Point mutations in a minibinder against a DUF2914 domain-containing protein

Target, a DUF2914 domain-containing protein from Streptosporangiales (possibly a single domain of it): MLIGEGFPEVRGTSRDAELWALLFVKEAPLSRGQEVKIVWRMTGEGPLTIKATLPDGTTAKRTWGPEEHAGSTWERPGQEWGTGFVFPKRGCWKIELTRTQGKGHVWLAVA

Starting minibinder, 80 residues: MKKKELIQEIKFRDLKKRDKFVEESKKVLKDYDVEMKYENGLVELKFPEGVKKELVYAIADIGIDNEAFDINFLLKEVEQ

The predicted pose of the binder on its target:
Amino acid sequence: MLIGEGFPEVRGTSRDAELWALLFVKEAPLSRGQEVKIVWRMTGEGPLTIKATLPDGTTAKRTWGPEEHAGSTWERPGQEWGTGFVFPKRGCWKIELTRTQGKGHVWLAVA
Amino acid sequence: MKKKELIQEIKFRDLKKRDKFVEESKKVLKDYDVEMKYENGLVELKFPEGVKKELVYAIADIGIDNEAFDINFLLKEVEQ
Repeated sequence: MLIGEGFPEVRGTSRDAELWALLFVKEAPLSRGQEVKIVWRMTGEGPLTIKATLPDGTTAKRTWGPEEHAGSTWERPGQEWGTGFVFPKRGCWKIELTRTQGKGHVWLAVA
Repeated sequence: MKKKELIQEIKFRDLKKRDKFVEESKKVLKDYDVEMKYENGLVELKFPEGVKKELVYAIADIGIDNEAFDINFLLKEVEQ
């Protein structure tokens, strides 16, 4: 069973890594003020650091994680982490992910 | 012979929302051999091998509708 078939999936823009996001919502875009789980697959090496910002500098609250997962049914490459976020404002948010080896981002619309 | 079970974990911050999830899920699951256990905000469902993916996603959607903050899908081998 492939988790990606049930949830919206976004490929990230990345260097020295392949990056994917899986959004635990029925459909995009995300809803401001509503906590959402986002699962990440990222190749490379090392622990994950993650930051979510709007172009005006506003940051999103990471309500939990990143929590590394041992395995799942999602078939994208790399280690897997789960995170919870609350995005306080609508807009196009940049989510930046950095590992010891590997760096990337996704843009997520929040309504 | 070993078989695989799909384990779905659904986590809630609000136990009232968890209870509503359980109530709604049971209606969907009434004719299926799915074991459900819960303790505090964690609900665990065990789906037998060969379960239709549509059923598993329907349960996840009920979780999202009731404000689950985390949903996990795990495959585990069990001895028979």

The site combined nonpolar target residues (M1, L2, I3, F7, F24, V25 and W64) with charged ones (E5, K26, E35, K37 and E67) and a loop that included S72 and T73. The starting binder engaged it mainly through helix 2 and strand 4. All structures and effects on binding reported here were computed, and none was measured in an experiment. A script chose each mutation and applied it to the running best, which was initially the starting binder.

Design 1. K53D reversed the charge of a lysine in binder helix 2 that had formed a salt bridge with target E5. According to the prediction, the mutation made the binder far worse at holding the target, and the starting binder remained the running best. No reliable bound arrangement emerged. A likely cause was that aspartate replaced an attraction to E5 with a repulsion.

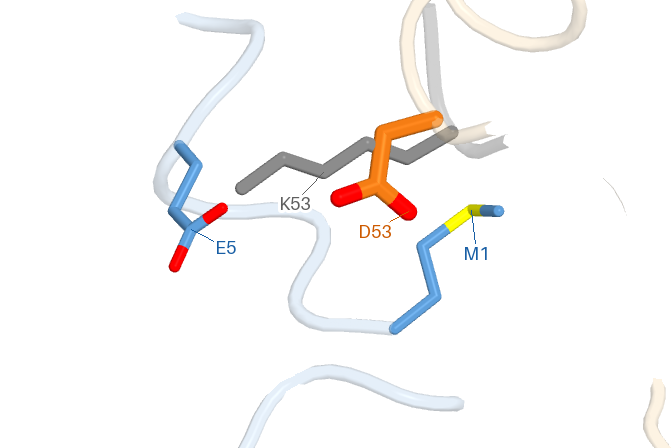
K53D superimposed on the earlier design's pose near target M1 and E5, with the old side chain in gray, the new one in orange and target residues in blue. In every panel, a dashed line is a polar contact in that particular model; some don't hold up in repeat predictions, and the text doesn't count them.

Design 2. E67H replaced a binder loop glutamate that had no steady contact with the target. The variant gained predicted affinity and became the running best. The histidine hydrogen-bonded to target Q34 and rested against it, while binder L6 picked up a contact with target L2. A ring offering both a flat surface and hydrogen-bonding nitrogens probably suited the glutamine amide.

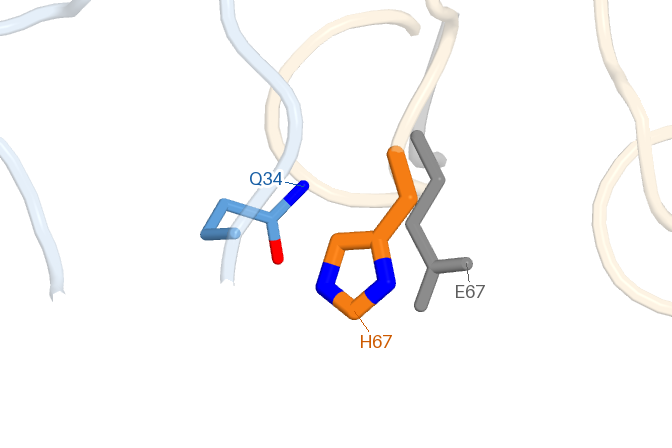
Binder mutation E67H beside target Q34.

Design 3. K16S shortened a lysine in binder helix 1 that made no lasting target contact. In this binder the mutation was roughly neutral for predicted binding and was not kept. Serine did not engage the target either. Elsewhere, binder L6 lost its contact with target L2, and binder K53 its salt bridge with target E5, suggesting that neither interaction was essential in itself.

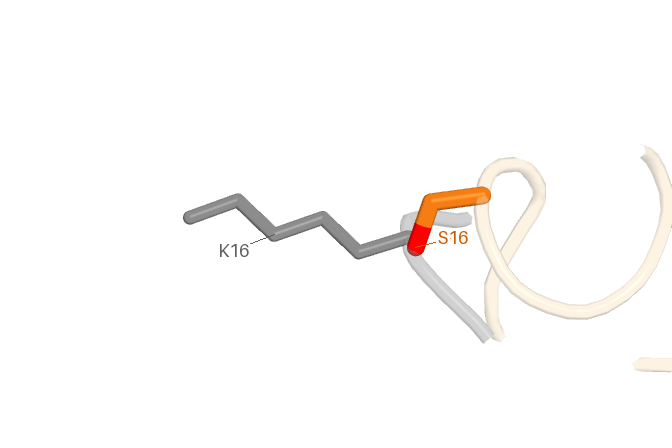
Binder mutation K16S, with no target residue close enough to be drawn.

Design 4. N72D placed a negative charge in binder strand 4, where asparagine had hydrogen-bonded to target K37. The binder was predicted to hold the target about as well as before, so the running best stood. Aspartate formed a salt bridge with K37, and new packing appeared between binder K53 and target L2 and between binder I64 and target F7 and F24. Binder D70 already paired with K37, so another acid may have had little to add.

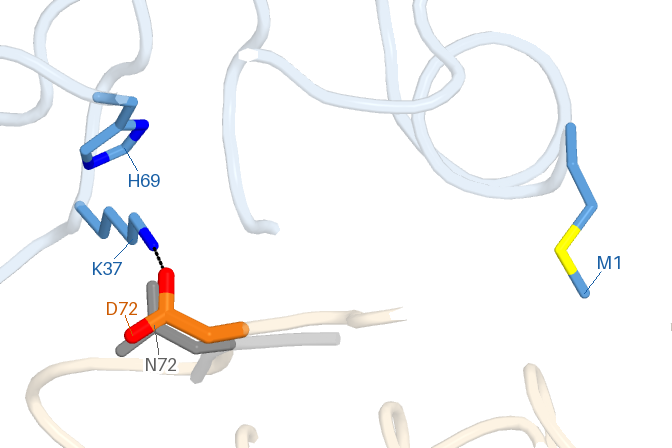
Binder mutation N72D with target M1, K37 and H69.

Design 5. F69S removed an aromatic ring from binder strand 4, where phenylalanine had lain against target E35 and W64 and made a backbone hydrogen bond to W64. Predicted affinity fell sharply, and the variant was discarded. It could not be placed on the target with confidence. A small, polar serine presumably could not cover the broad tryptophan surface as the ring had.

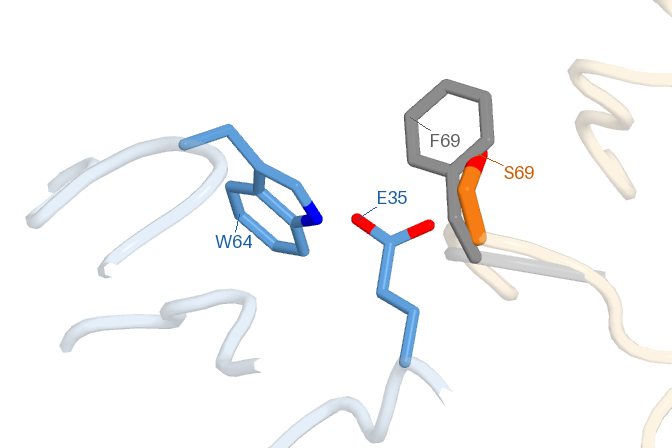
Binder mutation F69S with target E35 and W64.

Design 6. L6K put a charged side chain in binder strand 1, in place of a leucine that had touched target L2. The mutation was a large setback for modelled binding and was dropped. The bound position became uncertain. Because design 3 had lost the L2 contact at no apparent cost, the likelier problem was a charge in nonpolar surroundings, either at the interface or within the binder's own fold.

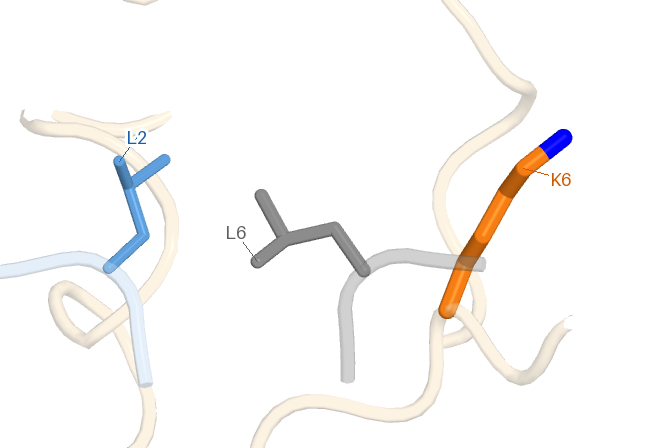
L6K superimposed on the earlier design's pose near target L2.

Design 7. D65N neutralized an aspartate in binder helix 2 that had formed a salt bridge with target K26. In the prediction, the binder became worse at holding the target, and D65 was retained. Asparagine still reached K26, but through a hydrogen bond alone. Since the two side chains are similar in size and shape, the loss probably reflected the missing charge attraction.

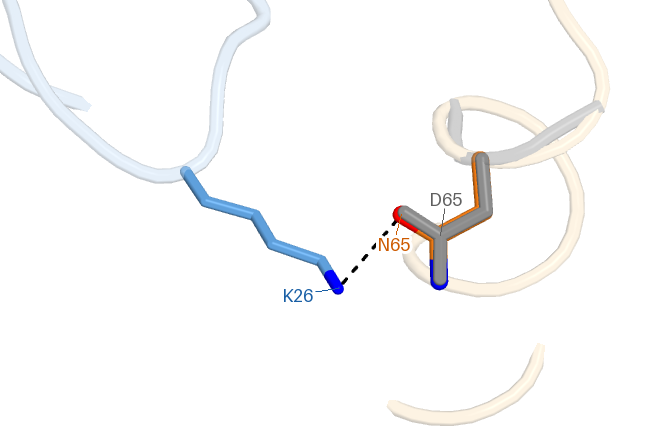
Binder mutation D65N beside target K26.

Design 8. V56A trimmed a valine in binder helix 2 that had no consistent target contact. The variant showed a gain in computed affinity and became the running best, carrying E67H/V56A. Alanine made no steady contact of its own. However, binder A60 now met target F7, and binder F73 settled against target T73 with a hydrogen bond between their backbones. Contacts of binder L6 with target L2 and of binder F69 with target E35 were lost. The smaller residue may have acted indirectly, letting the helix and strand seat more favorably.

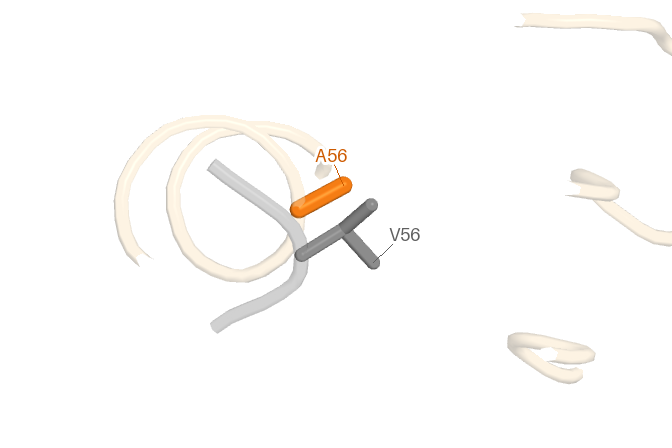
Binder mutation V56A, with no target residue near enough to be shown.

Design 9. I64V shortened by one carbon an isoleucine in binder helix 2 that had nestled against target F7, F24 and V25. This was a major setback for predicted binding, and the running best was unchanged. Valine kept only the contact with F7, although binder H67 gained packing against target Q34. Nonpolar character alone was apparently insufficient without the reach to span this patch.

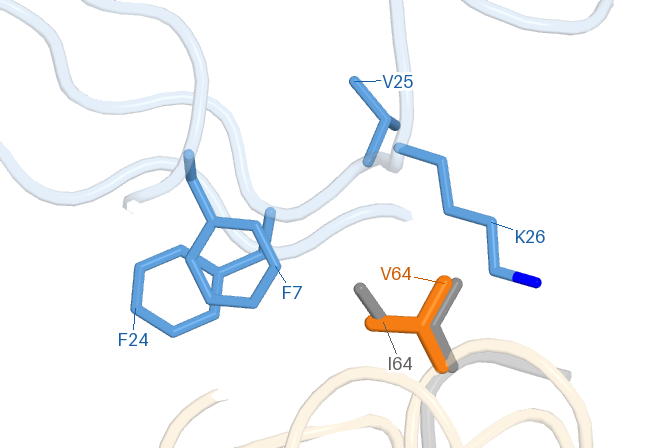
Binder mutation I64V with target F7, F24, V25 and K26.

Design 10. I64T exchanged the same binder isoleucine, which contacted target F7, F24 and V25, for threonine. The binder was predicted to hold the target far less well, and the mutation was rejected. No dependable model of the complex resulted. Threonine is as short as valine and bears a hydroxyl, so it probably combined poor filling of the patch with the cost of burying a polar group.

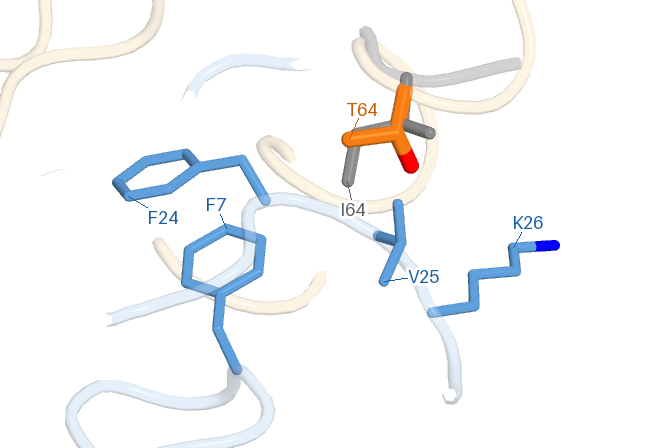
Binder mutation I64T with target F7, F24, V25 and K26.

Design 11. D61Y introduced an aromatic residue into binder helix 2, where aspartate had rested against target K26. Predicted affinity rose, making E67H/V56A/D61Y the running best. Tyrosine preserved the K26 contact, added packing against target F7 and hydrogen-bonded to the backbone of target G6. Unlike binder D65, this aspartate had formed no salt bridge, so little was probably sacrificed for a side chain that could meet both nonpolar surface and exposed backbone.

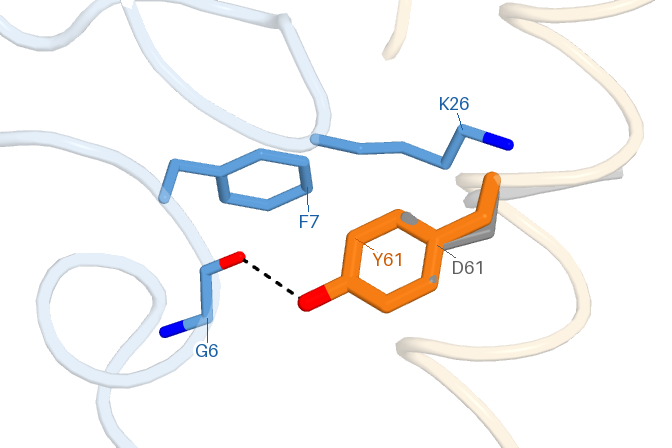
Binder mutation D61Y with target G6, F7 and K26.

Design 12. I64D substituted an acid for the binder isoleucine lying on target F7, F24 and V25. In this binder it was a severe setback for computed binding and was not carried forward. The variant had no well-defined position on the target. As with valine and threonine, the side chain was probably too short, and stripping water from a carboxylate against nonpolar residues would add a further penalty.

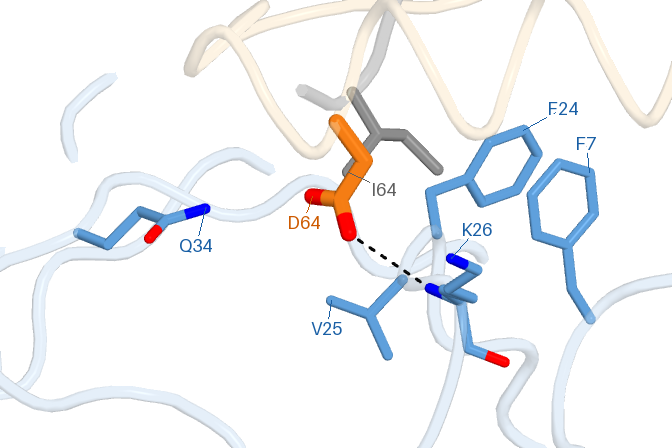
Binder mutation I64D with target F7, F24, V25, K26 and Q34.

Design 13. R13D reversed the charge of a binder loop arginine that had formed a salt bridge with target E35. According to the model, the binder became much worse at holding the target, so R13 stayed. Aspartate found no steady partner, and binder F69 lost both its packing and its backbone hydrogen bond with target W64. Losing the bridge, perhaps with repulsion from E35, seems to have loosened the neighboring part of the interface.

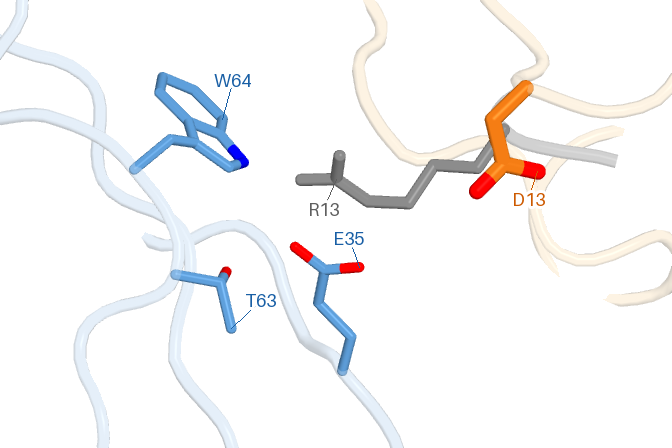
Binder mutation R13D with target E35, T63 and W64.

Design 14. F73D replaced a phenylalanine in binder strand 4 that had contacted target I3, F7 and T73 and shared a backbone hydrogen bond with T73. The variant suffered a large loss of predicted affinity and was set aside. Its binding mode could not be assigned reliably. A short, charged side chain was probably a poor substitute for the ring against nonpolar I3 and F7.

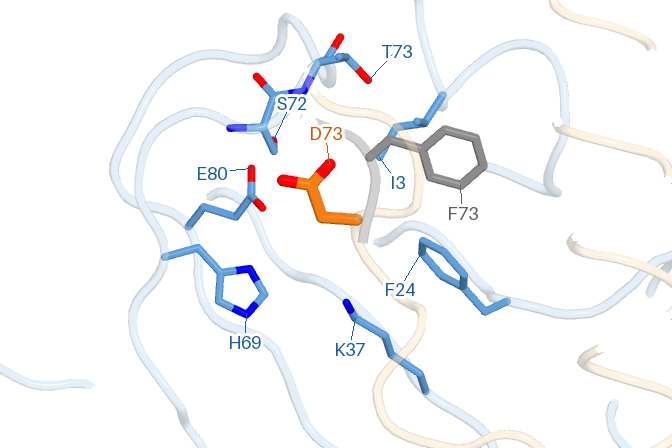
F73D superimposed on the earlier design's pose with target I3, F24, K37, H69, S72, T73 and E80.

Design 15. L74K placed lysine in binder strand 4, where leucine had leaned on target S72. The change was about neutral for expected binding, and the running best kept leucine. Lysine only grazed target A70, G71 and T73. This position beside a small, polar stretch of loop probably contributed little and left the charge access to water.

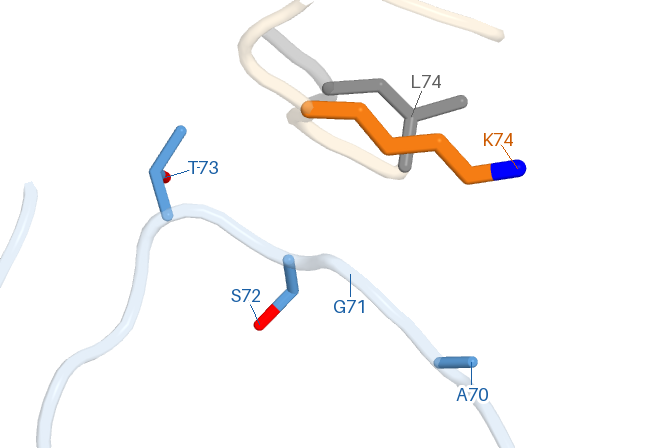
Binder mutation L74K with target A70, G71, S72 and T73.

Design 16. F69L put leucine in place of the binder phenylalanine that lay against target E35 and W64 and hydrogen-bonded to W64 through its backbone. Modelled affinity dropped steeply, and the mutation was not adopted. Leucine still touched W64 but lost the hydrogen bond and the E35 contact. Together with F69S, this suggested that the position depended on the size and flat shape of the ring as well as its hydrophobicity.

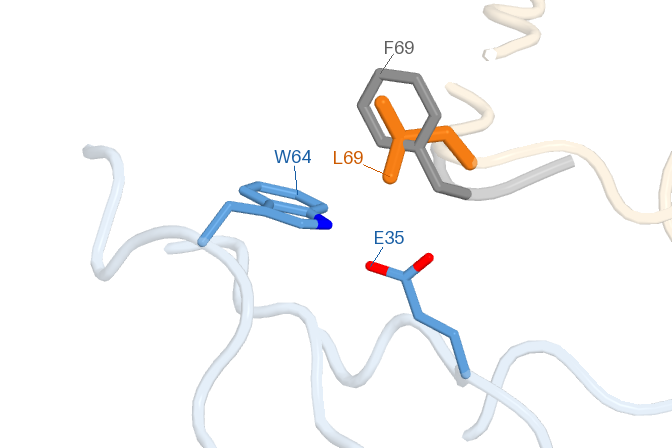
Binder mutation F69L with target E35 and W64.

The best design overall was design 11, carrying E67H/V56A/D61Y: MKKKELIQEIKFRDLKKRDKFVEESKKVLKDYDVEMKYENGLVELKFPEGVKKELAYAIAYIGIDNHAFDINFLLKEVEQ

Its interface was modelled with confidence, and its predicted binding was far better than that of the starting binder. In this complex binder A56 touched target M1, whereas binder H67 showed no steady contact with target Q34, leaving the explanation for that gain tentative.

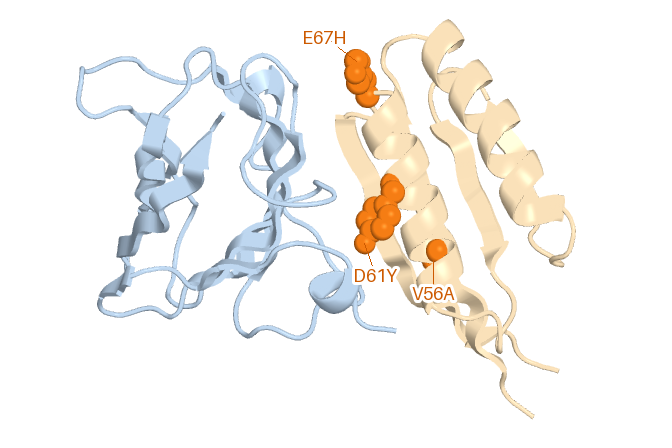
The whole final complex, with the target in pale blue, the binder in pale orange and side chains that differ from the start as orange spheres.

For this target, the predictions favored large nonpolar side chains on binder helix 2 and strand 4: isoleucine at 64 across target F7, F24 and V25, phenylalanine at 73 against target I3 and F7, and phenylalanine at 69 against target W64. They also favored tyrosine at binder position 61, reaching target G6 and F7, along with a small residue at 56 and histidine at 67. Around this core they preferred complementary charges, with binder R13 facing target E35, binder K53 facing target E5 and binder D65 facing target K26. Binder positions 16, 72 and 74 each tolerated the one substitution tried. The changes to avoid, by these predictions, were shorter or polar residues at 64, loss of the ring at 69, acids at 13, 53 or 73, lysine at 6 and removal of the charge at 65.